# Antibody variants against a Bradyrhizobium DUF6894 protein

Our target was the DUF6894 domain-containing protein from Bradyrhizobium: MPTIYFDILNDADTIIDDEGVELPDTCVAPQMALELLGQAILDGSRRGTPGVTKLELRDQNGPFLRVSAAVVIEKL

We started from this antibody Fv, each chain numbered sequentially: VH: QITLKESGPTLVKPTQTLTLTCTFSGFSLSESGVKLSWIRQPPGKALEWLASIFLSVFKFYNPSLKSRLTVTKDTSKNQVVLTMTNMDPVDTATYYCARLLETYFDYWGQGTLVTVSS VL: DIQMTQSPSSLSTSVGDRVTITCRASQDINDVLAWYQQKPGKAPKLLIYDASTLQSGVASRFSGSGSGTDFTFTISSLQPEDVATYFCQQHTLSSITFGQGTKLEIK

Structure prediction before any mutation:
């Protein structure tokens, strides 16, 4: 059962996942990454702030997936 | 109705490991934006955030205490467990579990006072 | 780590008076600030989140304002049941910090 690490990366900060998550089925990892990415965007210092936030998934073989979101705010 | 309740020992000796359980109901840790968190308050002092758990698996720790803390979710129960190693008398505090909705704590347990003393 | 500096540390005033409490963040936290009320021996109760949004079921005499680093909490007309400690809280993924509190008493 592989351990998947979910690192959060943005211009100002990096949160390295030291503990990881044991997943019996790794096909759910992208959905979990999207949920975590949503929380990272809602982070207080980034809330409503334009920018790019990335999550990078790693296993014993290194990084294998990255999900990213860019926030753009336009006043109308 | 949303409830949270802390349980565990009220007296711990220096160097021992504290284990606290939060039993919660009325919500799921799989709901969007919801975390369960541990916060402590030494008598007469400010609240201090200890740890949060998100989606039952993602853990966030106060960096100043990270080496001493472990937070886990029991997969079969609505319980979250906090473990804090190497307790010292300065760790005497009321320990709360609370629901973190996005960025704020909307529901709190009643708290449990843990005294660390010889 | 983001420090929250709250003032005053204590305040004694009369029923009906306007009460003002401030929090300052050590860096820009946008509007991600909450205010809590805590009575002796009780858990905190959320009053205001997102700097100015009143939590459901909270009396309208409570209000909040500010953004960036400077935030204000106001009780428009102090009531006897408002005797408590009040504190602010900020949130980031890696840091959740609370103000040290303001103890509010009635003269």

Nobody measured binding here; every structure and outcome came from a prediction model.

## The target helix and its surroundings

We began with light V32→W. This valine, in CDR-L1, rested against target G44 and R47. The prediction was that V32→W likely disfavored complex formation, and heavily. The model could no longer place the antibody reliably, perhaps because tryptophan was too bulky for the end of the target helix. The starting design remained the parent, meaning the best design so far.

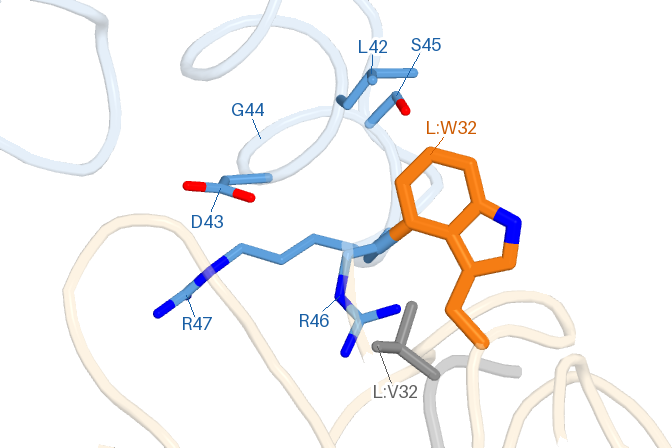
Light V32→W beside target L42 through R47, with the old side chain gray, the new one orange and the target blue. The close-ups each come from a single predicted structure, whose polar contacts are dashed; some don't hold up in repeat predictions, and the text doesn't count them.

Next came light V32→P, replacing the same valine against target G44 and R47. Computed for V32→P: essentially unaltered binding, so the parent stayed. Proline made no lasting contact, but heavy F60 reached target I8 and I15, and heavy K35 traded its hydrogen bond to target Q39 for a salt bridge to D43. Those gains may have offset the losses.

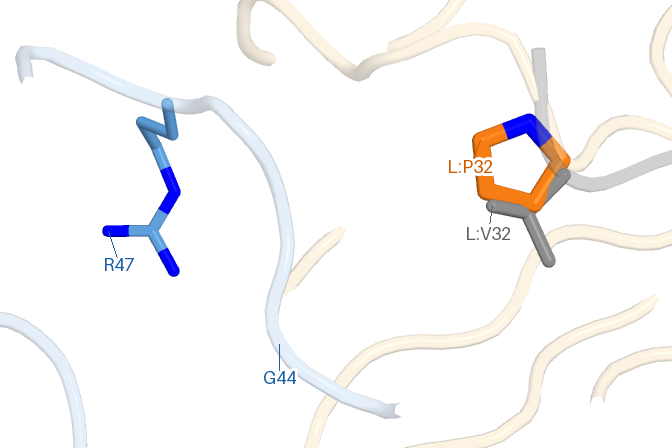
Light V32→P with target G44 and R47.

Then we had heavy Y61→Q + light L93→Y. Heavy Y61 hydrogen-bonded to target E19, while light L93 lay against target I15, Q39, A40 and D43, its backbone bonding to D43. Our calculations indicated that the pair strongly disfavored complex formation, and it was dropped. No dependable pose emerged. Losing the E19 bond or crowding the helix could each have been responsible.

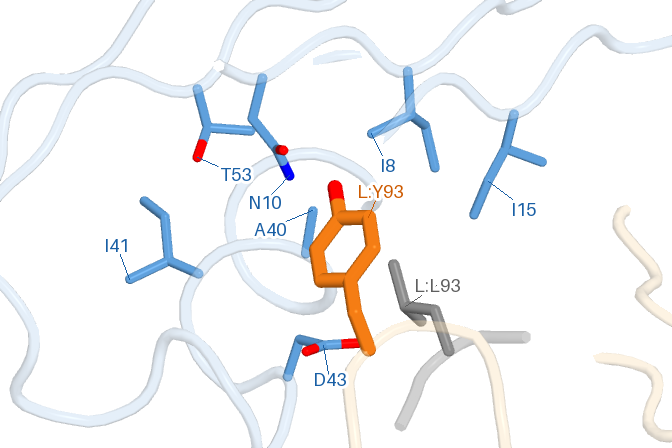
Light L93→Y laid onto the parent's pose, near target I8, I15, A40 and D43.

In heavy F54→L + light T92→R, the old phenylalanine had touched target E35, L36 and Q39, and the threonine D43. Honestly, this mutant looked like a wash in the predictions, and it was not kept. The smaller leucine retained only Q39. The arginine leaned on target R47, where added packing may have been balanced by repulsion between like charges.

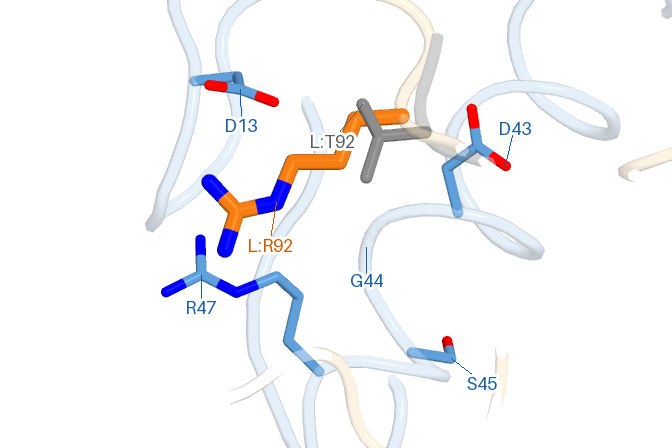
Light T92→R with target D13, D43 and R47.

What about heavy K35→R, at the lysine that hydrogen-bonded to target Q39? Against the parent, predicted binding was equivalent, so lysine stayed. The arginine found no stable partner, and the antibody shifted, bringing heavy F60 onto target I8 and I15 and heavy E102 onto target R46. Packing on target V21, E35 and G44 was reduced, which suggested an even exchange.

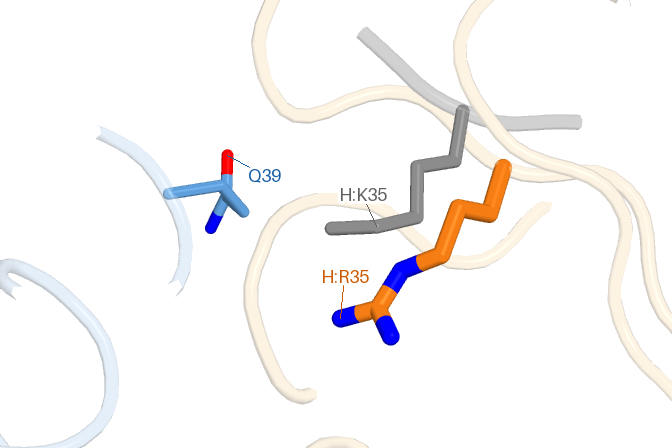
Heavy K35→R with target Q39.

## In and around CDR-L3

The next variant was light D31→K + T92→K. The aspartate had only grazed target R47, and the threonine sat against target D43. By the model's account, the pair likely favored complex formation, and it became the parent.

Light K31 held no persistent contact, while light K92 lay along target R47. Heavy E102 gained a salt bridge to target R46 and heavy F60 reached target I15, although light D50 lost its bridge to R47. Extra positive charge might have suited this acidic target overall, but neither lysine could be credited separately.

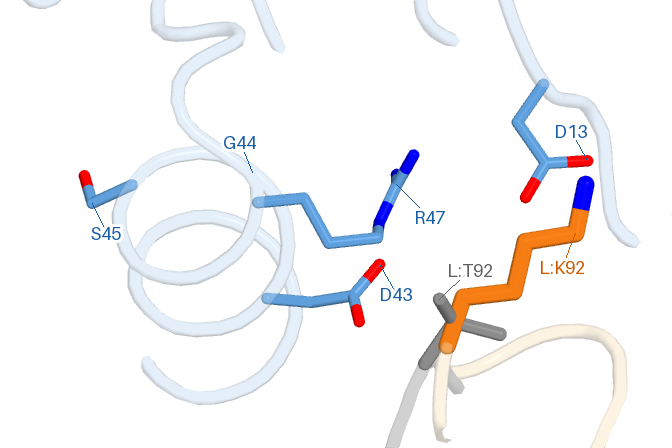
Light T92→K with target D13, D43 and R47.

On that parent came light L93→Y alone. The leucine now touched target A40 and D43 and still made its backbone hydrogen bond. Computed for L93→Y: much weaker binding, and leucine stayed. The model settled on no convincing arrangement. Tyrosine was therefore enough to do the damage here, plausibly because its large, polar-tipped ring fitted poorly against the helix.

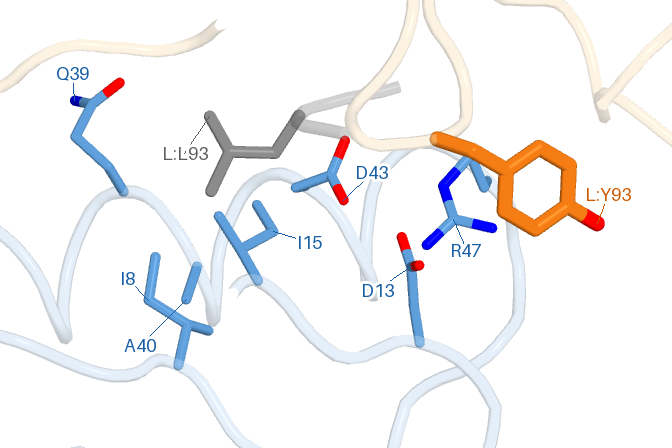
Light L93→Y laid onto the parent's pose, among target I8, I15, Q39, A40 and D43.

Light I96→T changed a residue that had no regular contact with the target. Our calculations indicated that it favored complex formation, and it was carried forward. Threonine did not engage the target either, yet heavy S32 gained a hydrogen bond to target Q39 and heavy Y61 settled against target E19. The effect was presumably indirect, perhaps a small adjustment in how the loops sat together.

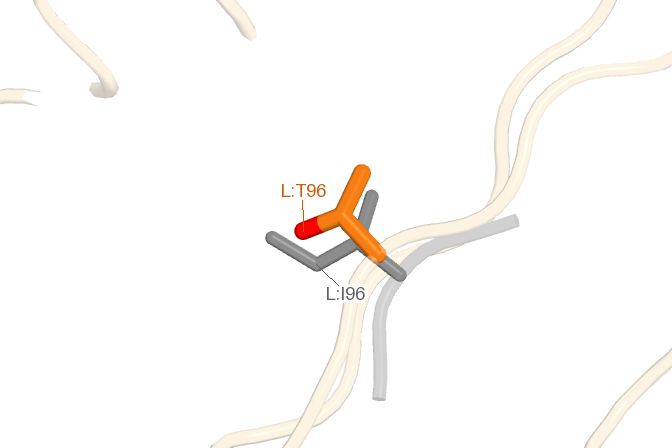
Light I96→T, with no target residue near enough to draw.

Then came light L93→F + S94→N. The leucine lay on target A40 and D43, while the serine hydrogen-bonded to target D13 and touched I15. Honestly, the modelled mutant looked like a step backward, and it was set aside. Phenylalanine actually reached further, adding target I8, L36 and Q39, and asparagine kept I15 but lost the D13 bond. That loss, or an awkward fit of the ring, may have outweighed the extra packing.

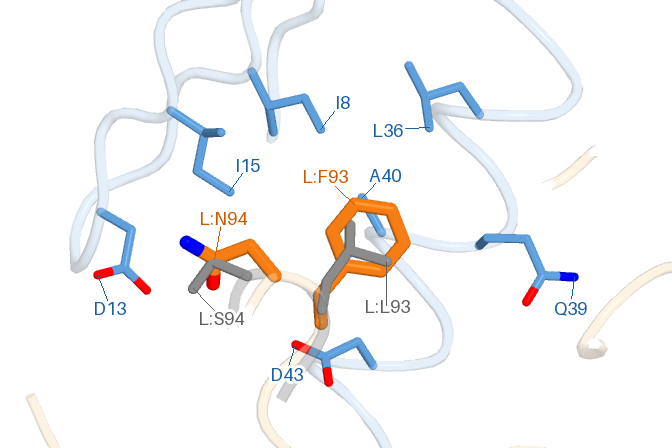
Light L93→F + S94→N with target I8, D13, I15, L36, Q39, A40 and D43.

## Heavy-chain loops and their light-chain neighbors

In heavy L55→R + light K92→T, the leucine had rested on target E35, and the lysine against the similarly charged target R47. Against the parent, predicted binding was weaker, so neither mutation was kept. The arginine formed a salt bridge with E35, and the threonine still touched R47 without the repulsion. Both sounded helpful, so the contacts did not explain this result.

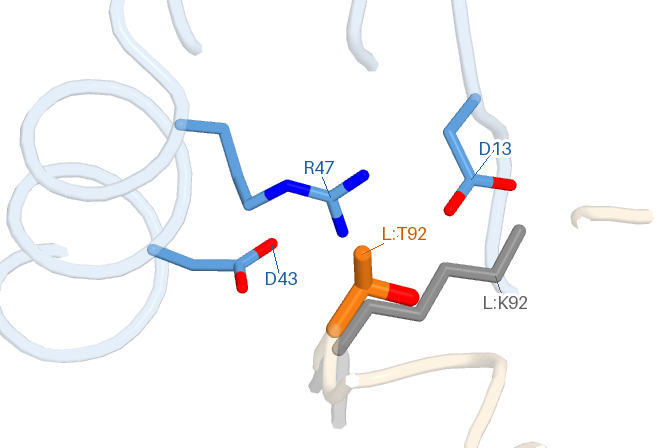
Light K92→T with target D13, D43 and R47.

Heavy L55→K changed only that leucine on target E35. In the model, it likely left complex formation unaffected, and the parent stood. Lysine also bridged to E35, and, as in the previous variant, the hydrogen bond to target Q39 passed from heavy S32 to heavy K35. A salt bridge may only have repaid the cost of shedding water here. That cast suspicion on light K92→T in the previous pair, though lysine was an imperfect stand-in for arginine.

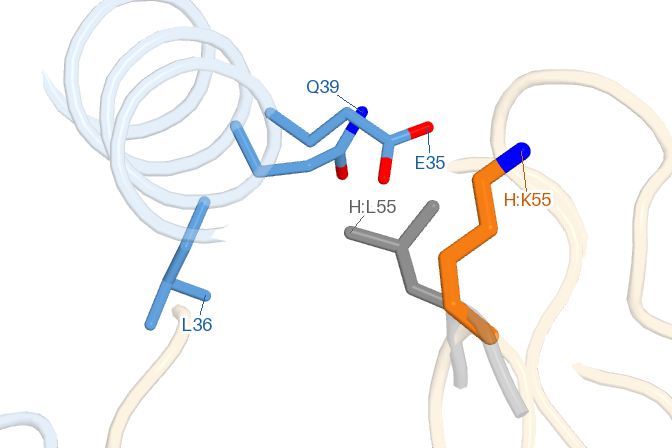
Heavy L55→K with target E35, L36 and Q39.

Heavy F60→R replaced a ring that lay against I15, on a target strand. Computed for F60→R: far weaker binding, so phenylalanine stayed. Arginine merely brushed target I8, I15 and L36, while heavy S32 and Y61 lost their hydrogen bonds to target Q39 and E19. A charged group was probably unwelcome in this greasy patch.

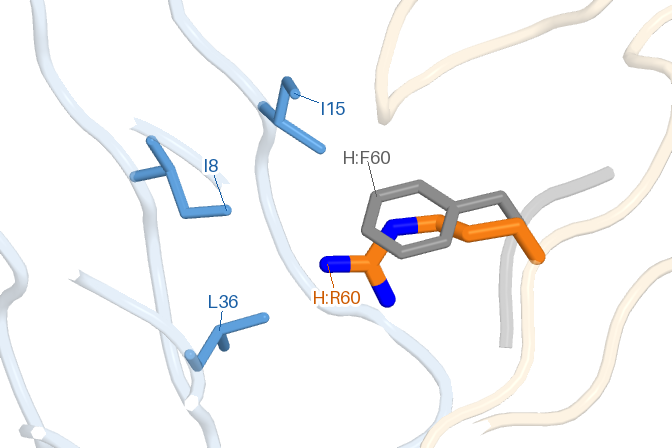
Heavy F60→R with target I8, I15 and L36.

Next was heavy F60→Y + light L93→Y, at the ring on target I15 and the leucine on target A40 and D43. Our calculations indicated that the pair sharply disfavored complex formation, and it went no further. There was no trustworthy pose to inspect. Since light L93→Y had done as much alone, we could not judge tyrosine at heavy 60.

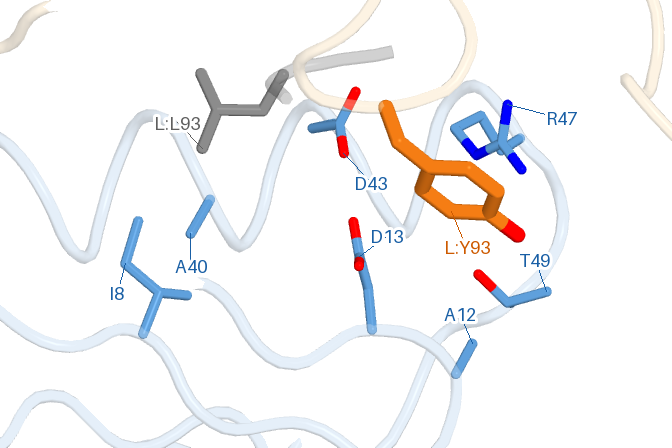
Light L93→Y laid onto the parent's pose, near target I8, D13, A40 and D43.

Heavy E102→R + light K92→E reversed two charges. The glutamate, in CDR-H3, had formed a salt bridge with target R46, and the lysine lay on target R47. Frankly, this mutant looked like a setback in the calculations, and the parent was retained. Both new residues still touched those arginines, but the R46 bridge was gone, as was the bond from light S94 to target D13. Putting arginine against arginine was a plausible cost, although the light-chain mutation could have contributed.

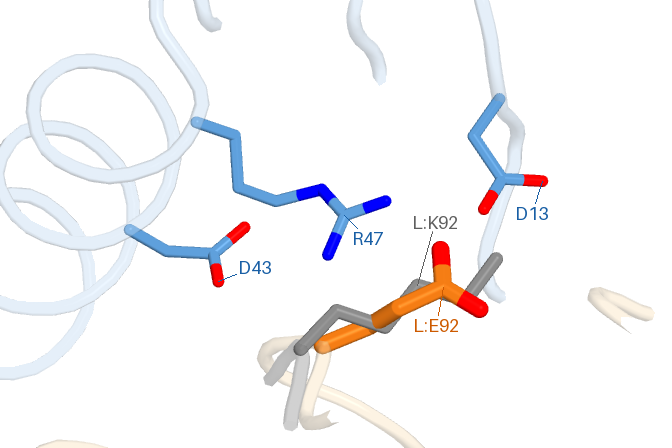
Light K92→E with target D13, D43 and R47.

## CDR-H2 and the target's acidic loop

That brought us to heavy F54→L + K59→R. The phenylalanine touched target L36 and Q39, and the lysine formed a salt bridge with target E19. Against the parent, predicted binding was stronger, and both mutations were carried forward.

Leucine kept only Q39. Arginine preserved the bridge, packed against E19 and hydrogen-bonded to the backbone of target G20, as its broad guanidinium group allowed. That made it the likelier contributor, though neither mutation was tested alone.

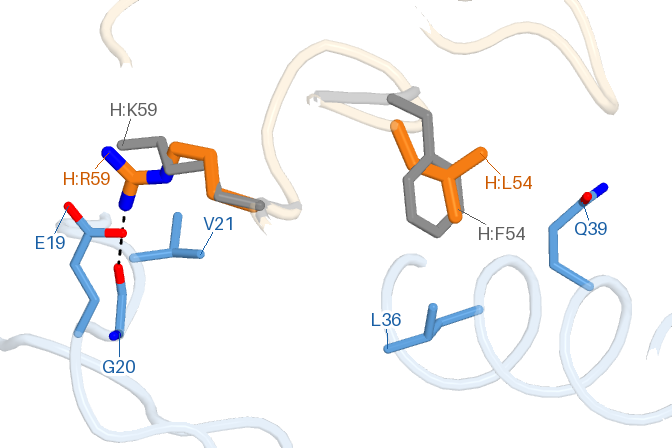
Heavy F54→L + K59→R with target E19, G20, V21, L36 and Q39.

In heavy Y61→H + light L93→W, the tyrosine had packed against and hydrogen-bonded to target E19, and the leucine sat on target A40 and D43. The prediction was that the pair likely disfavored complex formation by a wide margin, so it was discarded. Histidine preserved the interactions with E19, while tryptophan spread onto target I8, L36 and Q39. The contacts offered no clear explanation, but earlier variants made the aromatic ring at light 93 the main suspect.

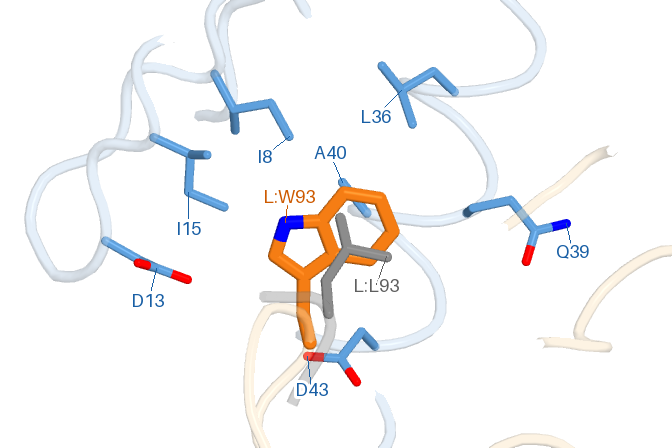
Light L93→W with target I8, L36, Q39, A40 and D43.

Heavy R59→G changed the arginine that engaged target E19 and the G20 backbone. Computed for R59→G: greatly weakened binding, so arginine stayed. The model could not position the antibody with any certainty. Glycine had no side chain to offer the acidic loop, and it may also have made CDR-H2 too flexible.

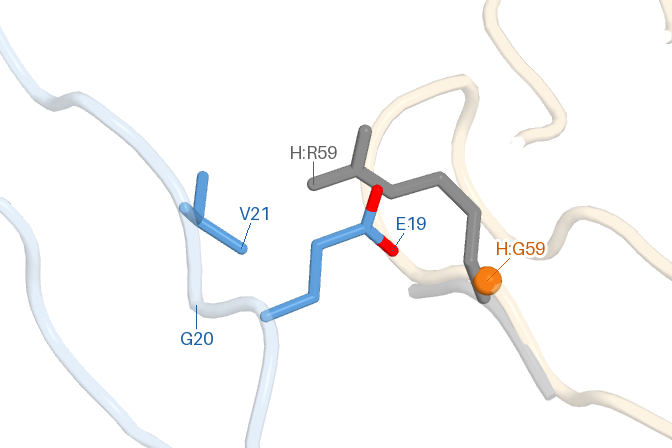
Heavy R59→G laid onto the parent's pose, with target E19, G20 and V21.

Then came heavy Y61→F + light N30→S. The tyrosine lay on target E19 and hydrogen-bonded to it; the asparagine bonded to the backbone of target R46 and touched R47 and G48. Our calculations indicated that the pair strongly disfavored complex formation, and the parent stood. Phenylalanine still touched E19 and serine still touched R47, but both hydrogen bonds had vanished. Either loss could have mattered, and a new backbone bond from light H91 to target R47 apparently did not compensate.

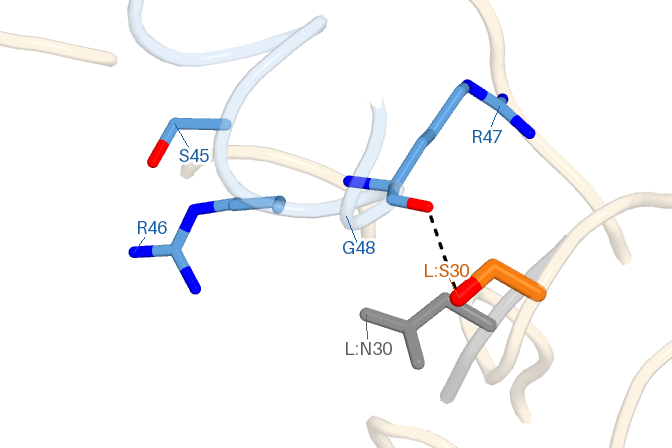
Light N30→S with target S45, R46, R47 and G48.

## The interface as a whole

The best design carried heavy F54→L + K59→R and light D31→K + T92→K + I96→T. Its interface was modelled with confidence, and it was predicted to bind far better than the start.

Its sequence was: VH: QITLKESGPTLVKPTQTLTLTCTFSGFSLSESGVKLSWIRQPPGKALEWLASILLSVFRFYNPSLKSRLTVTKDTSKNQVVLTMTNMDPVDTATYYCARLLETYFDYWGQGTLVTVSS VL: DIQMTQSPSSLSTSVGDRVTITCRASQDINKVLAWYQQKPGKAPKLLIYDASTLQSGVASRFSGSGSGTDFTFTISSLQPEDVATYFCQQHKLSSTTFGQGTKLEIK

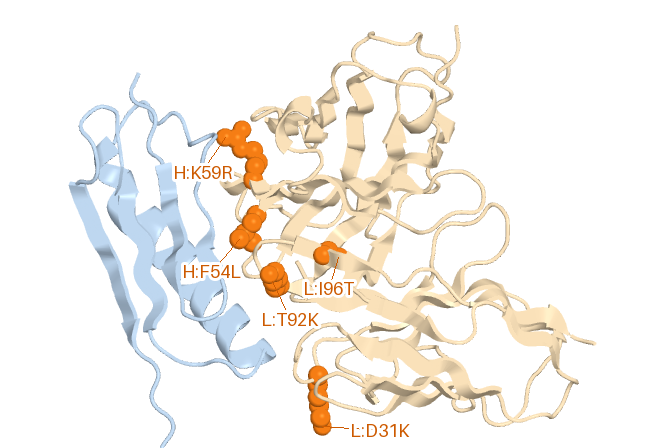
The final complex, with the target pale blue, the antibody pale orange and side chains that differ from the start as orange spheres.

So what did the predictions favor? At the target's acidic loop, they favored positive charge and hydrogen-bond donors: arginine at heavy 59 for E19 and G20, tyrosine at heavy 61 for E19, and the untested heavy K66 beside D18.

On the hydrophobic surface, they favored phenylalanine at heavy 60 against target I15 and leucine at light 93 against target A40 and D43. Heavy F58, never varied, covered target F6, V21, M32 and L36. Heavy 54 could be leucine, and a salt bridge from heavy 55 brought no evident gain.

Around target R46 and R47, the preferred design had glutamate at heavy 102, asparagine at light 30, compact valine at light 32, and the jointly introduced lysines at light 31 and 92. Elsewhere, serines at heavy 32 and light 94 supplied hydrogen bonds, and threonine at light 96 seemed to help indirectly.

The predictions argued most clearly against tryptophan at light 32, tyrosine at light 93, arginine at heavy 60 and glycine at heavy 59, and against giving up the heavy Y61 and light N30 hydrogen bonds together. Every variant with an aromatic ring at light 93 was predicted to bind more weakly, even when that ring touched more of the target.